User: The target is bacterial large ribosomal subunit protein bL21: MYAIIKTGGKQYRVEKDMVLFVGKLTTDEGQKFETSEVLFLKAGENDYKTGAPFVAGAKVTGTVLAHGKAPKVITFKKKRRKGFQKKQGHRQDYTKIQITDIQG

The starting binder is this nanobody: QVQLVESGGGLVQAGGSLRLSCAASGSSIRDYIVGWYRQAPGKQREVVATSLSNGKAFYADSVKGRFTISRDNDKNTVDLQMNNLKPEDTADYYCRAEEDLEPYYGPHYWGQGTQVTVSS

The predicted pose of the binder on its target:
Amino acid sequence: MYAIIKTGGKQYRVEKDMVLFVGKLTTDEGQKFETSEVLFLKAGENDYKTGAPFVAGAKVTGTVLAHGKAPKVITFKKKRRKGFQKKQGHRQDYTKIQITDIQG
Amino acid sequence: QVQLVESGGGLVQAGGSLRLSCAASGSSIRDYIVGWYRQAPGKQREVVATSLSNGKAFYADSVKGRFTISRDNDKNTVDLQMNNLKPEDTADYYCRAEEDLEPYYGPHYWGQGTQVTVSS
């Protein structure tokens, strides 16, 4: 079973118990993350729902584990640019969450 | 690749205590998120406690104040101290490890579980 959710203008494929990074949320660490903005839900083989725009009655719940910056990413392009690749690389603000339940 | 083996389960009276241990081998858990999960008969598996790689811990509301997760990177273990046990804590308890480095659906590892039964 998995769902596709929309948060912070981005889409994420999520499964129960999964830990993932999403765009920074304002929810404090240890508090519940909850969304009904579920674009797609696959409950099993041949058992799926597509939202228009959201799947009615679907909800994804999780726990906010941490806020911070994503791990540093070193790309081939950064090594080729003069001066700019001497910066410490981009780390975007993120929120780490653990999915605890998917309803639908 | 990480292999996980749980131990410490058993039968205990309500109000009692148990300490579960998750022993890891194959790789160090230093860079892993490690959690304890439980599944009662006929219910979905639920997360009980989560330890981030830096040692920060989170708990399900049903166990806050009663359960404590702790990690020991030198022994390569993650323990769950369970106090003031209740019959509703009866379940199979599982350890799960996932690498704490990338936002993705990467590999995770489960132990085989240890049974906890709390009698009234």

How does it sit on the target?

Advisor: It has no reliably predicted position, so no contacts can be assigned. All structures and binding effects discussed here are computed, and none is measured. Residues are numbered sequentially along each chain, without an antibody numbering scheme. Each variant is built on and compared with the best design so far, called the template.

User: Give a verdict on p.Phe58Tyr/p.Pro103Gly, in CDR2 and CDR3: tighter, looser or the same binding?

Advisor: Looser, by prediction. Adding a hydroxyl and freeing the loop backbone leaves the nanobody without a settled position, so contacts cannot explain the decline.

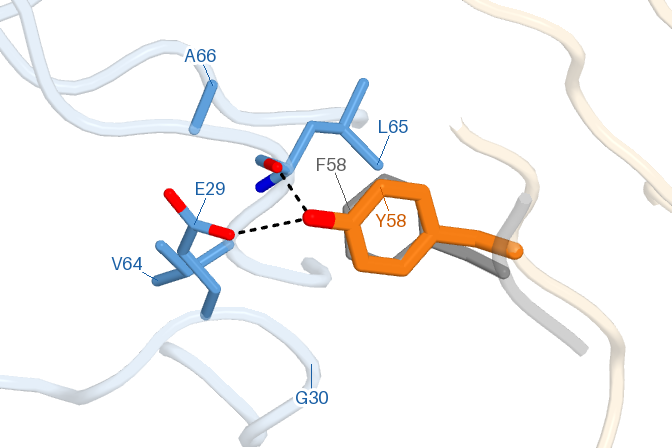
Binder p.Phe58Tyr near target Glu29 and Leu65, with old side chains gray, new ones orange and target residues blue. Only one of the repeated predictions is pictured each time, with dashes for its possible hydrogen bonds; the discussion ignores those that don't recur across predictions.

User: Assume p.Leu52Phe/p.Tyr105Gln were introduced, again in CDR2 and CDR3. Is binding predicted to drop?

Advisor: Yes, it is predicted to drop. The placement remains uncertain, and neither mutation can be singled out.

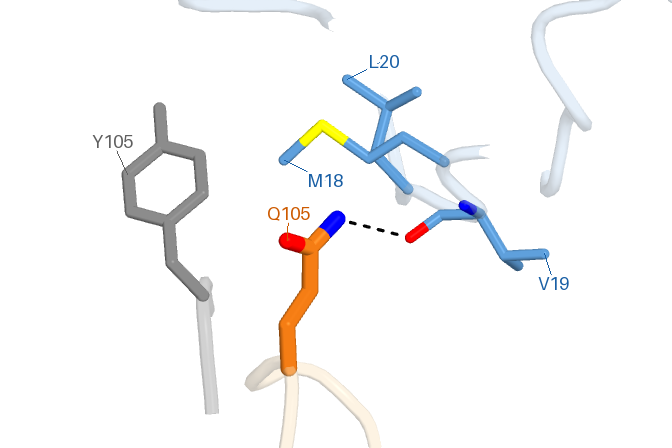
Binder p.Tyr105Gln near target Met18, Val19 and Leu20, with the old binder laid onto the new pose.

User: Does p.Leu52Ala/p.Tyr105Lys, at those same positions, cost any binding?

Advisor: Yes, some predicted binding is lost. The smaller side chain and added positive charge bring no dependable pose, and the starting design stays the template.

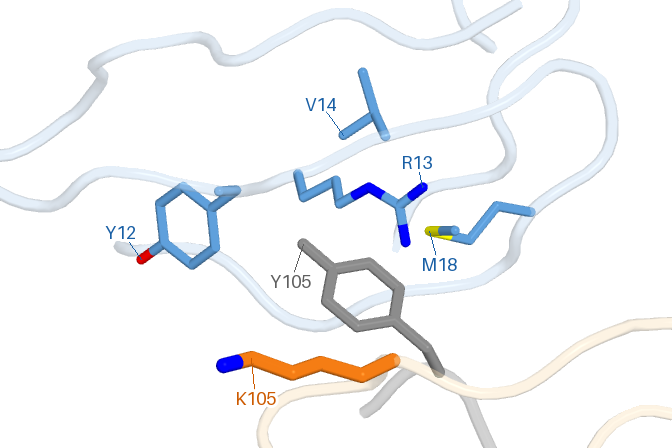
Binder p.Tyr105Lys near target Tyr12, Arg13, Val14 and Met18.

User: What is the expected outcome of p.Leu101Tyr in CDR3?

Advisor: Binding is likely comparable to the template's. There is still no defined interface, and the mutation is not kept.

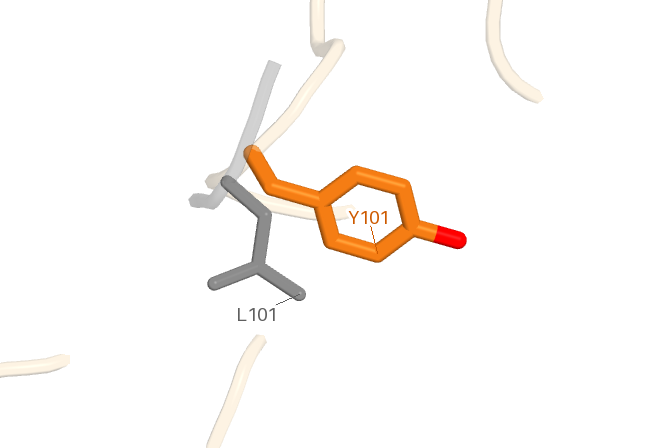
Binder p.Leu101Tyr, with no target residue close enough to draw.

User: Would p.Phe58His/p.Glu102Tyr, in CDR2 and CDR3, bind better or worse than the template?

Advisor: Far better, according to the prediction, and it becomes the template. A defined pose now appears. Binder His58 rests against target Glu29 and Leu65 and hydrogen-bonds to the Leu65 backbone. Binder Tyr102 lies against target Phe21, Ala70, Pro71 and Tyr94. An aromatic ring plausibly suits that largely nonpolar patch better than a carboxylate, though the two mutations share the credit.

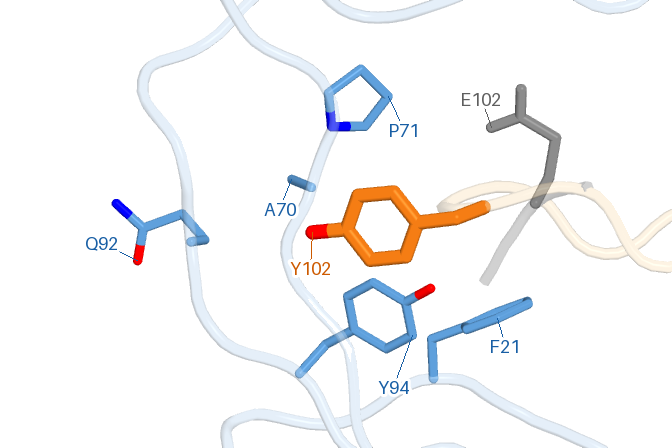
Binder p.Glu102Tyr near target Phe21, Ala70, Pro71 and Tyr94, with the old binder laid onto the new pose.

User: Besides Tyr102 on that patch, CDR3 has Tyr105 against target Met18. Would you expect p.Tyr102Phe/p.Tyr105Phe to destabilise the complex?

Advisor: Yes, the complex is likely destabilised, so both tyrosines stay. Binder Phe102 keeps the same partners, and Phe105 touches target Leu20 as well as Met18. These contacts do not explain the loss, although at least one hydroxyl seems to matter.

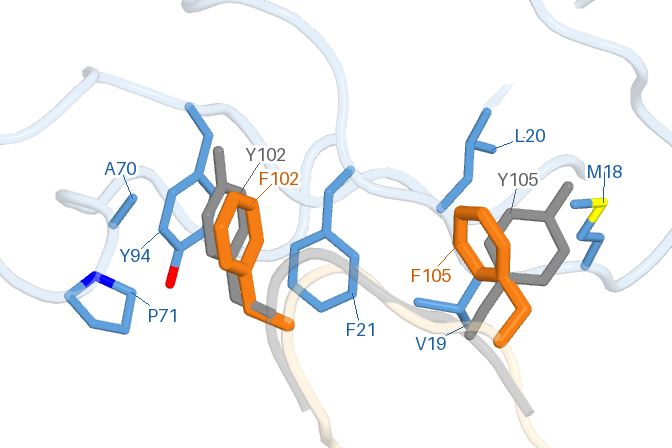
Binder p.Tyr102Phe/p.Tyr105Phe near target Met18, Leu20, Phe21 and Tyr94.

User: Binder Asn54 in CDR2 has no lasting contact, and Glu98 in CDR3 leans on target Val19. What is the verdict on p.Asn54Asp/p.Glu98Gln?

Advisor: Tighter in the model, and both mutations carry forward. Binder Gln98 still touches target Val19 and adds a hydrogen bond to its backbone, while Asp54 remains unengaged. An amide can donate a hydrogen bond where a carboxylate cannot, which may suit this strand, but neither mutation is tested alone.

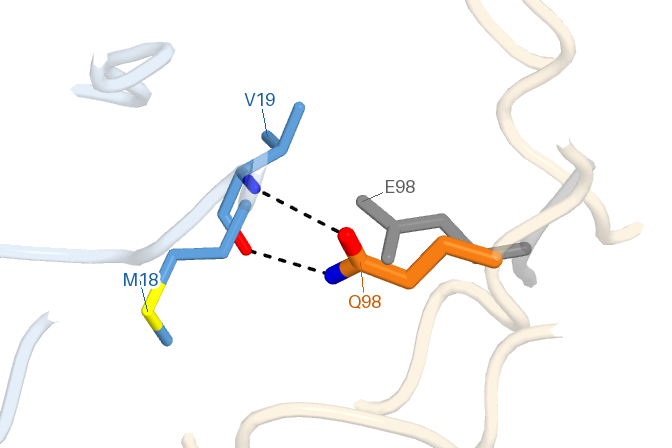
Binder p.Glu98Gln near target Met18 and Val19.

User: Binder Leu52 in CDR2 sits against target Leu65. With p.Leu52Glu, is binding predicted to fall?

Advisor: Yes, it is predicted to fall steeply, so leucine stays. Binder Glu52 still touches target Leu65 and gains a salt bridge with target Lys96, but binder Lys56 loses contact with target Glu29. Placing a charge against a hydrophobic side chain probably costs more than the bridge returns.

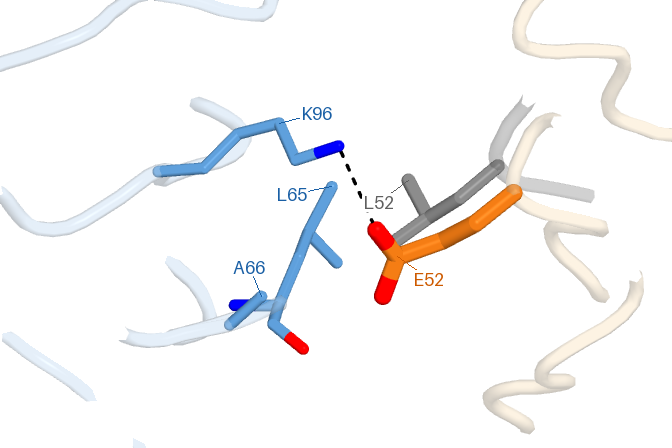
Binder p.Leu52Glu near target Leu65, Ala66 and Lys96.

User: Binder His58 holds target Glu29 and Leu65, and Tyr102 covers the patch around target Phe21. Does p.His58Asp/p.Tyr102Trp cost anything?

Advisor: Yes, a great deal of predicted binding, and the variant is dropped. Its pose is no longer reliable. Aspartate might be repelled by target Glu29, or tryptophan might be too bulky for the patch; the pair cannot distinguish these explanations.

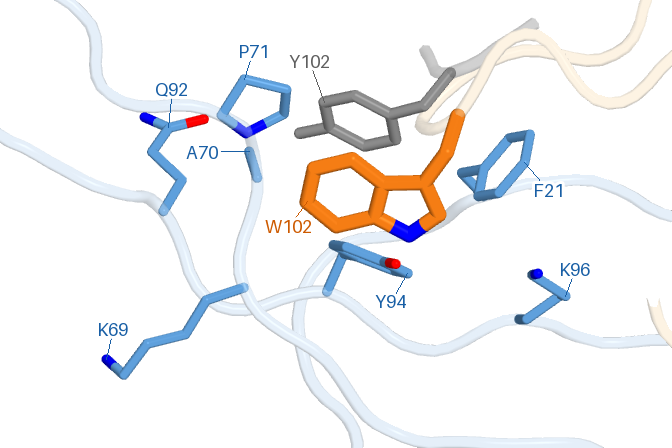
Binder p.Tyr102Trp near target Phe21, Pro71 and Tyr94, with the variant laid onto the earlier design's pose.

User: Binder Thr50 in CDR2 hydrogen-bonds to target Gln98. Arg96 in CDR3 lies against target Asp17 and bonds to its backbone. What should we expect from p.Thr50Tyr/p.Arg96Lys?

Advisor: Binding is likely severely impaired, and the template stands. Binder Tyr50 keeps the hydrogen bond and presses on target Val19, Leu65 and Gln98, while binder Lys96 retains only the backbone bond. Elsewhere, binder Tyr37 loses its bond to target Gln98, binder Lys56 leaves target Glu29, and binder Gln98 stops packing against target Val19. The large ring may be wedging its neighbours away, though the lysine could contribute.

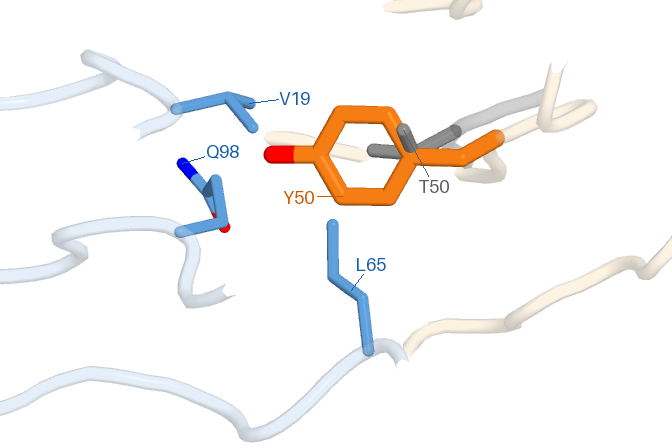
Binder p.Thr50Tyr near target Val19, Leu65 and Gln98.

User: Asp100 in CDR3 forms a salt bridge with target Lys96. Would p.Asp100Ser bind better or worse?

Advisor: Much worse, as modelled, so aspartate stays. This single mutation leaves the nanobody without a dependable position. Serine cannot supply the negative charge, which suggests that the bridge anchors the loop.

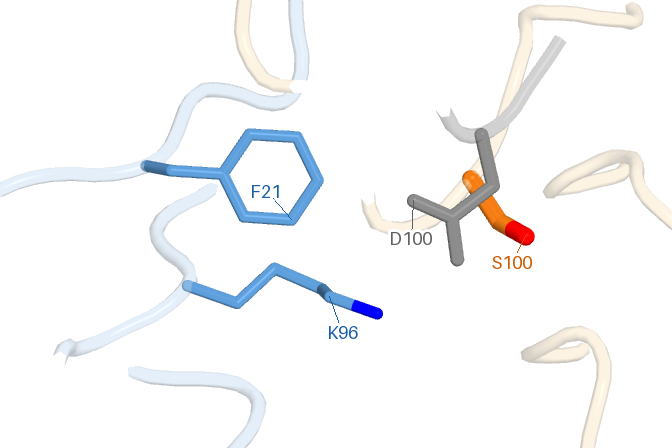
Binder p.Asp100Ser near target Phe21 and Lys96, with the variant laid onto the earlier design's pose.

User: Binder Tyr105 touches target Met18. Would p.Tyr105Val destabilise the complex?

Advisor: No, the complex is likely stabilised, and this becomes the template. Binder Val105 meets both target Met18 and Leu20. Phenylalanine reached the same pair in a weaker-ranked double variant, so the benefit may lie in valine's compact shape more than in the extra contact.

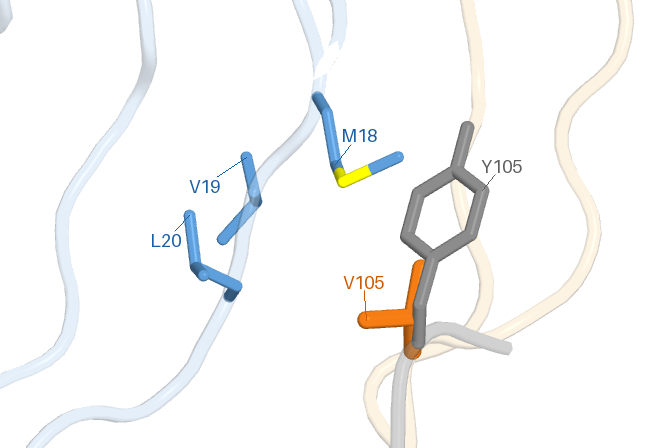
Binder p.Tyr105Val near target Met18, Val19 and Leu20.

User: Binder His58 bonds to the target Leu65 backbone, and Tyr102 still covers its patch. Is p.His58Phe/p.Tyr102Glu, which restores both starting residues, tighter, looser or the same?

Advisor: Far looser in the prediction, so it is set aside. Binder Phe58 touches target Gly30 and Leu65 but lacks the hydrogen bond. Binder Glu102 keeps target Phe21 and Tyr94, bonding to the latter and bridging to target Lys96, yet gives up Ala70 and Pro71. Binder Val105 also shifts from target Met18 toward Phe21, and binder Gln98 loses its packing against target Val19. The new polar links apparently cannot compensate.

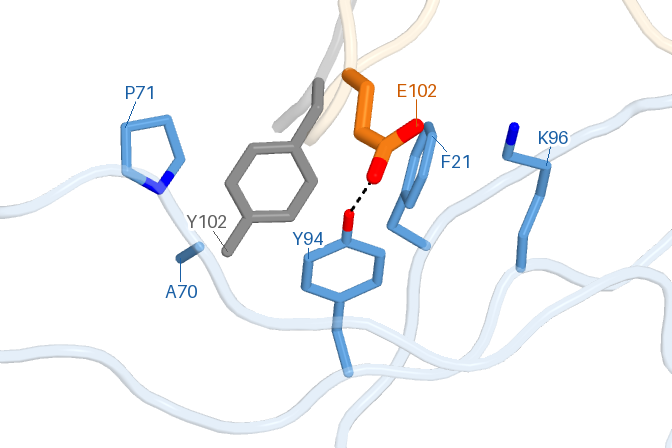
Binder p.Tyr102Glu near target Phe21, Ala70, Pro71, Tyr94 and Lys96.

User: Close to Tyr102 in CDR3, Tyr104 only grazes target Phe21. Assuming p.Tyr102His/p.Tyr104Phe, does predicted binding drop?

Advisor: Yes, it is predicted to drop, and neither mutation is kept. Binder His102 reaches target Phe21, Ala70 and Tyr94 but misses Pro71, while Phe104 stays peripheral. The smaller, more polar ring may cover the patch less well.

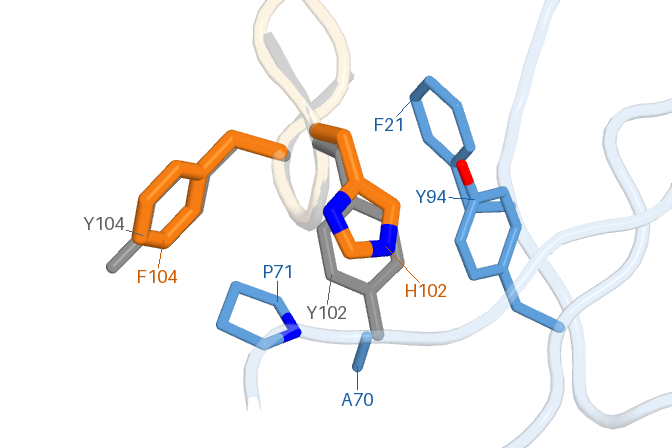
Binder p.Tyr102His/p.Tyr104Phe near target Phe21, Ala70, Pro71 and Tyr94.

User: Binder Leu52 rests on target Leu65, and Val105 on target Met18 and Leu20. Is there a cost to p.Leu52Phe/p.Val105Leu?

Advisor: Yes, a large predicted loss, leaving the template unchanged. The pose becomes uncertain. Both replacements are hydrophobic but bigger, so crowding at either site is a possible cause.

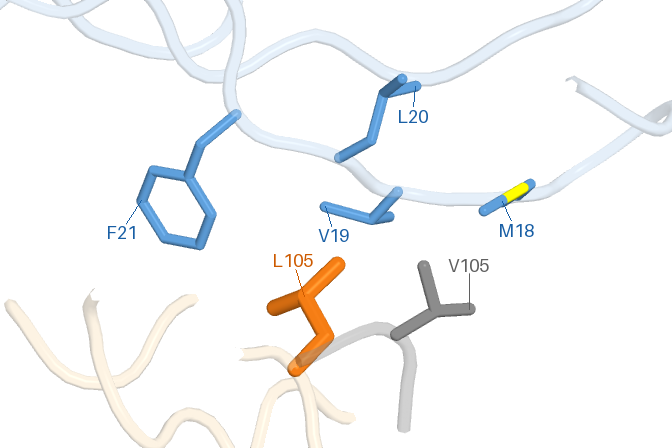
Binder p.Val105Leu near target Met18, Val19, Leu20 and Phe21.

User: Binder Pro103 brushes target Phe21, next to Tyr102 on its patch. What outcome is expected for p.Tyr102Leu/p.Pro103Leu?

Advisor: Binding is likely much impaired, so both residues stay. Binder Leu102 keeps target Phe21 and Pro71 but loses Ala70 and Tyr94, and Leu103 adds almost nothing. Leucine may be a poor substitute for a broad ring, and removing proline may loosen the loop.

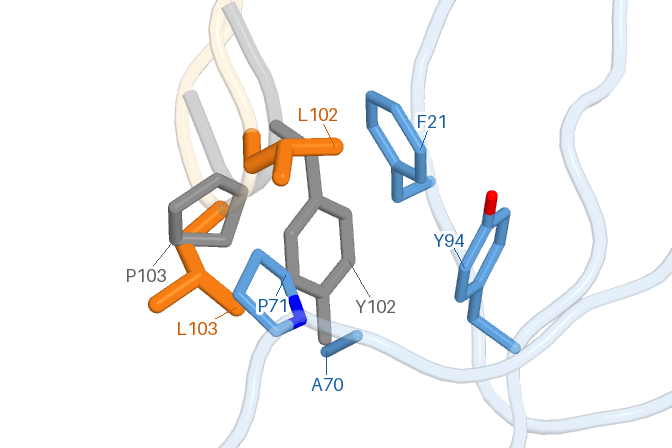
Binder p.Tyr102Leu/p.Pro103Leu near target Phe21, Ala70, Pro71 and Tyr94.

User: Binder Thr50 bonds to target Gln98, and Arg96 to the target Asp17 backbone. Would p.Thr50Lys/p.Arg96His be better or worse?

Advisor: Far worse by prediction, and it is not retained. Binder Lys50 touches target Gln98 without the hydrogen bond, and His96 has no stable partner. Binder Gln98 loses its hold on target Val19, and binder Val105 slides from target Met18 to Val19 and Phe21. Histidine may lack arginine's reach, while lysine may be too long for position 50.

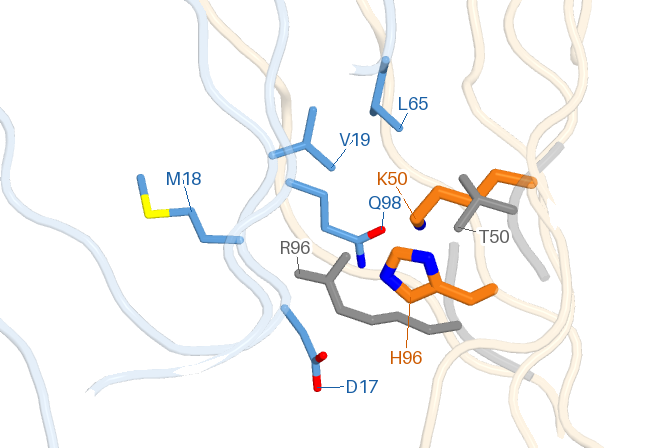
Binder p.Thr50Lys/p.Arg96His near target Asp17, Val19 and Gln98.

User: Ile33 in CDR1 lies against target Val19, and Leu101 in CDR3 skims target Phe21. Would p.Ile33Asp/p.Leu101Ile destabilise the complex?

Advisor: No, it is likely stabilised, and both mutations enter the template. Binder Asp33 trades the Val19 contact for a salt bridge with target Lys96, while Ile101 remains marginal. The bridge is a plausible source of the gain, though it is not isolated. Since binder Glu52 also reached that lysine, where the charge sits seems to matter.

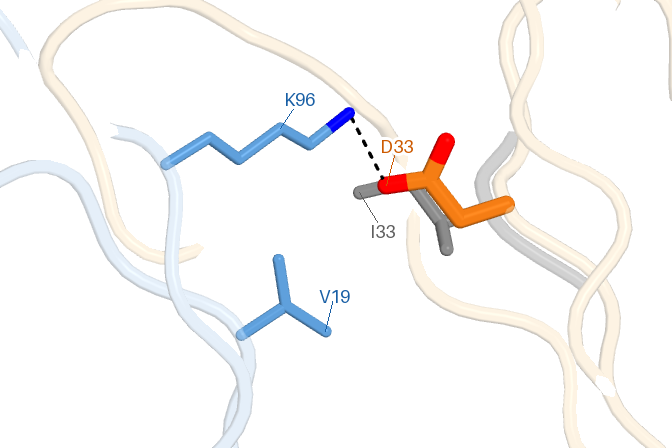
Binder p.Ile33Asp near target Val19 and Lys96.

User: With binder Ile101 at the edge of target Phe21 and Tyr102 on its patch, what is the verdict on p.Ile101Tyr/p.Tyr102Glu?

Advisor: Much looser, as computed, so the template stands. Binder Tyr101 finds no lasting partner. Binder Glu102 touches target Phe21 and bonds to Tyr94, but again loses Ala70 and Pro71. Binder Arg96 stops packing against target Asp17 and binder Gln98 releases target Val19, although binder Val105 gains target Val19 and Phe21. A ring at 101 apparently cannot replace one at 102.

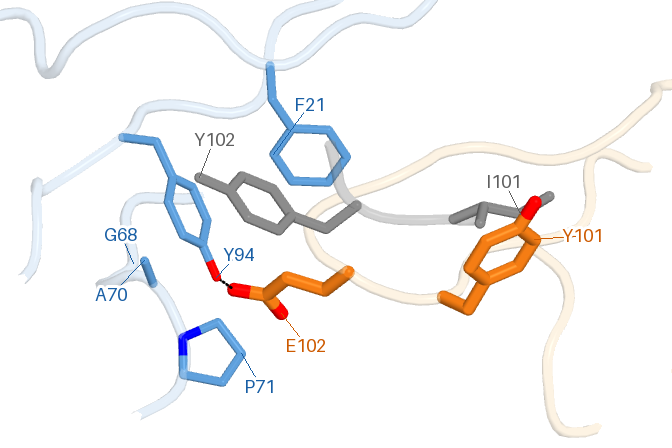
Binder p.Ile101Tyr/p.Tyr102Glu near target Phe21, Ala70, Pro71 and Tyr94.

User: Which design is best overall?

Advisor: The one carrying p.Ile33Asp/p.Asn54Asp/p.Phe58His/p.Glu98Gln/p.Leu101Ile/p.Glu102Tyr/p.Tyr105Val. It is predicted to bind far better than the start, with a confidently modelled interface. Its sequence is: QVQLVESGGGLVQAGGSLRLSCAASGSSIRDYDVGWYRQAPGKQREVVATSLSDGKAHYADSVKGRFTISRDNDKNTVDLQMNNLKPEDTADYYCRAQEDIYPYVGPHYWGQGTQVTVSS

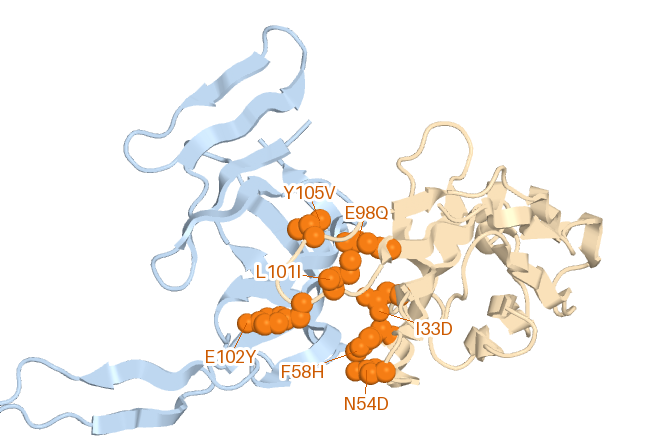
The final complex, with the target pale blue, the binder pale orange and side chains that differ from the start as orange spheres.

User: What does this target want from a binder?

Advisor: The predictions favor tyrosine at binder position 102, spanning target Phe21, Ala70, Pro71 and Tyr94, and a compact hydrophobic residue at 105 against target Met18. Around target Leu65, they favor leucine at 52 and a hydrogen-bonding histidine at 58. Binder Arg96 and Gln98 bond to the target backbone at Asp17 and Val19, and the small binder Thr50 bonds to target Gln98.

Complementary charges surround these contacts: binder Asp33 and Asp100 pair with target Lys96, and binder Lys56 with target Glu29. The framework helps too. Binder Tyr37, Arg45 and Trp110 gather around target Asp17, with Tyr37 also bonding to target Gln98 and Arg45 to target Lys16.

The predictions most directly argue against removing the charge at 100 or adding one at 52. Paired mutations also caution against enlarging 50, or replacing Arg96, His58 or Tyr102. An added salt bridge is not reliably favored when it comes at the expense of the surrounding fit.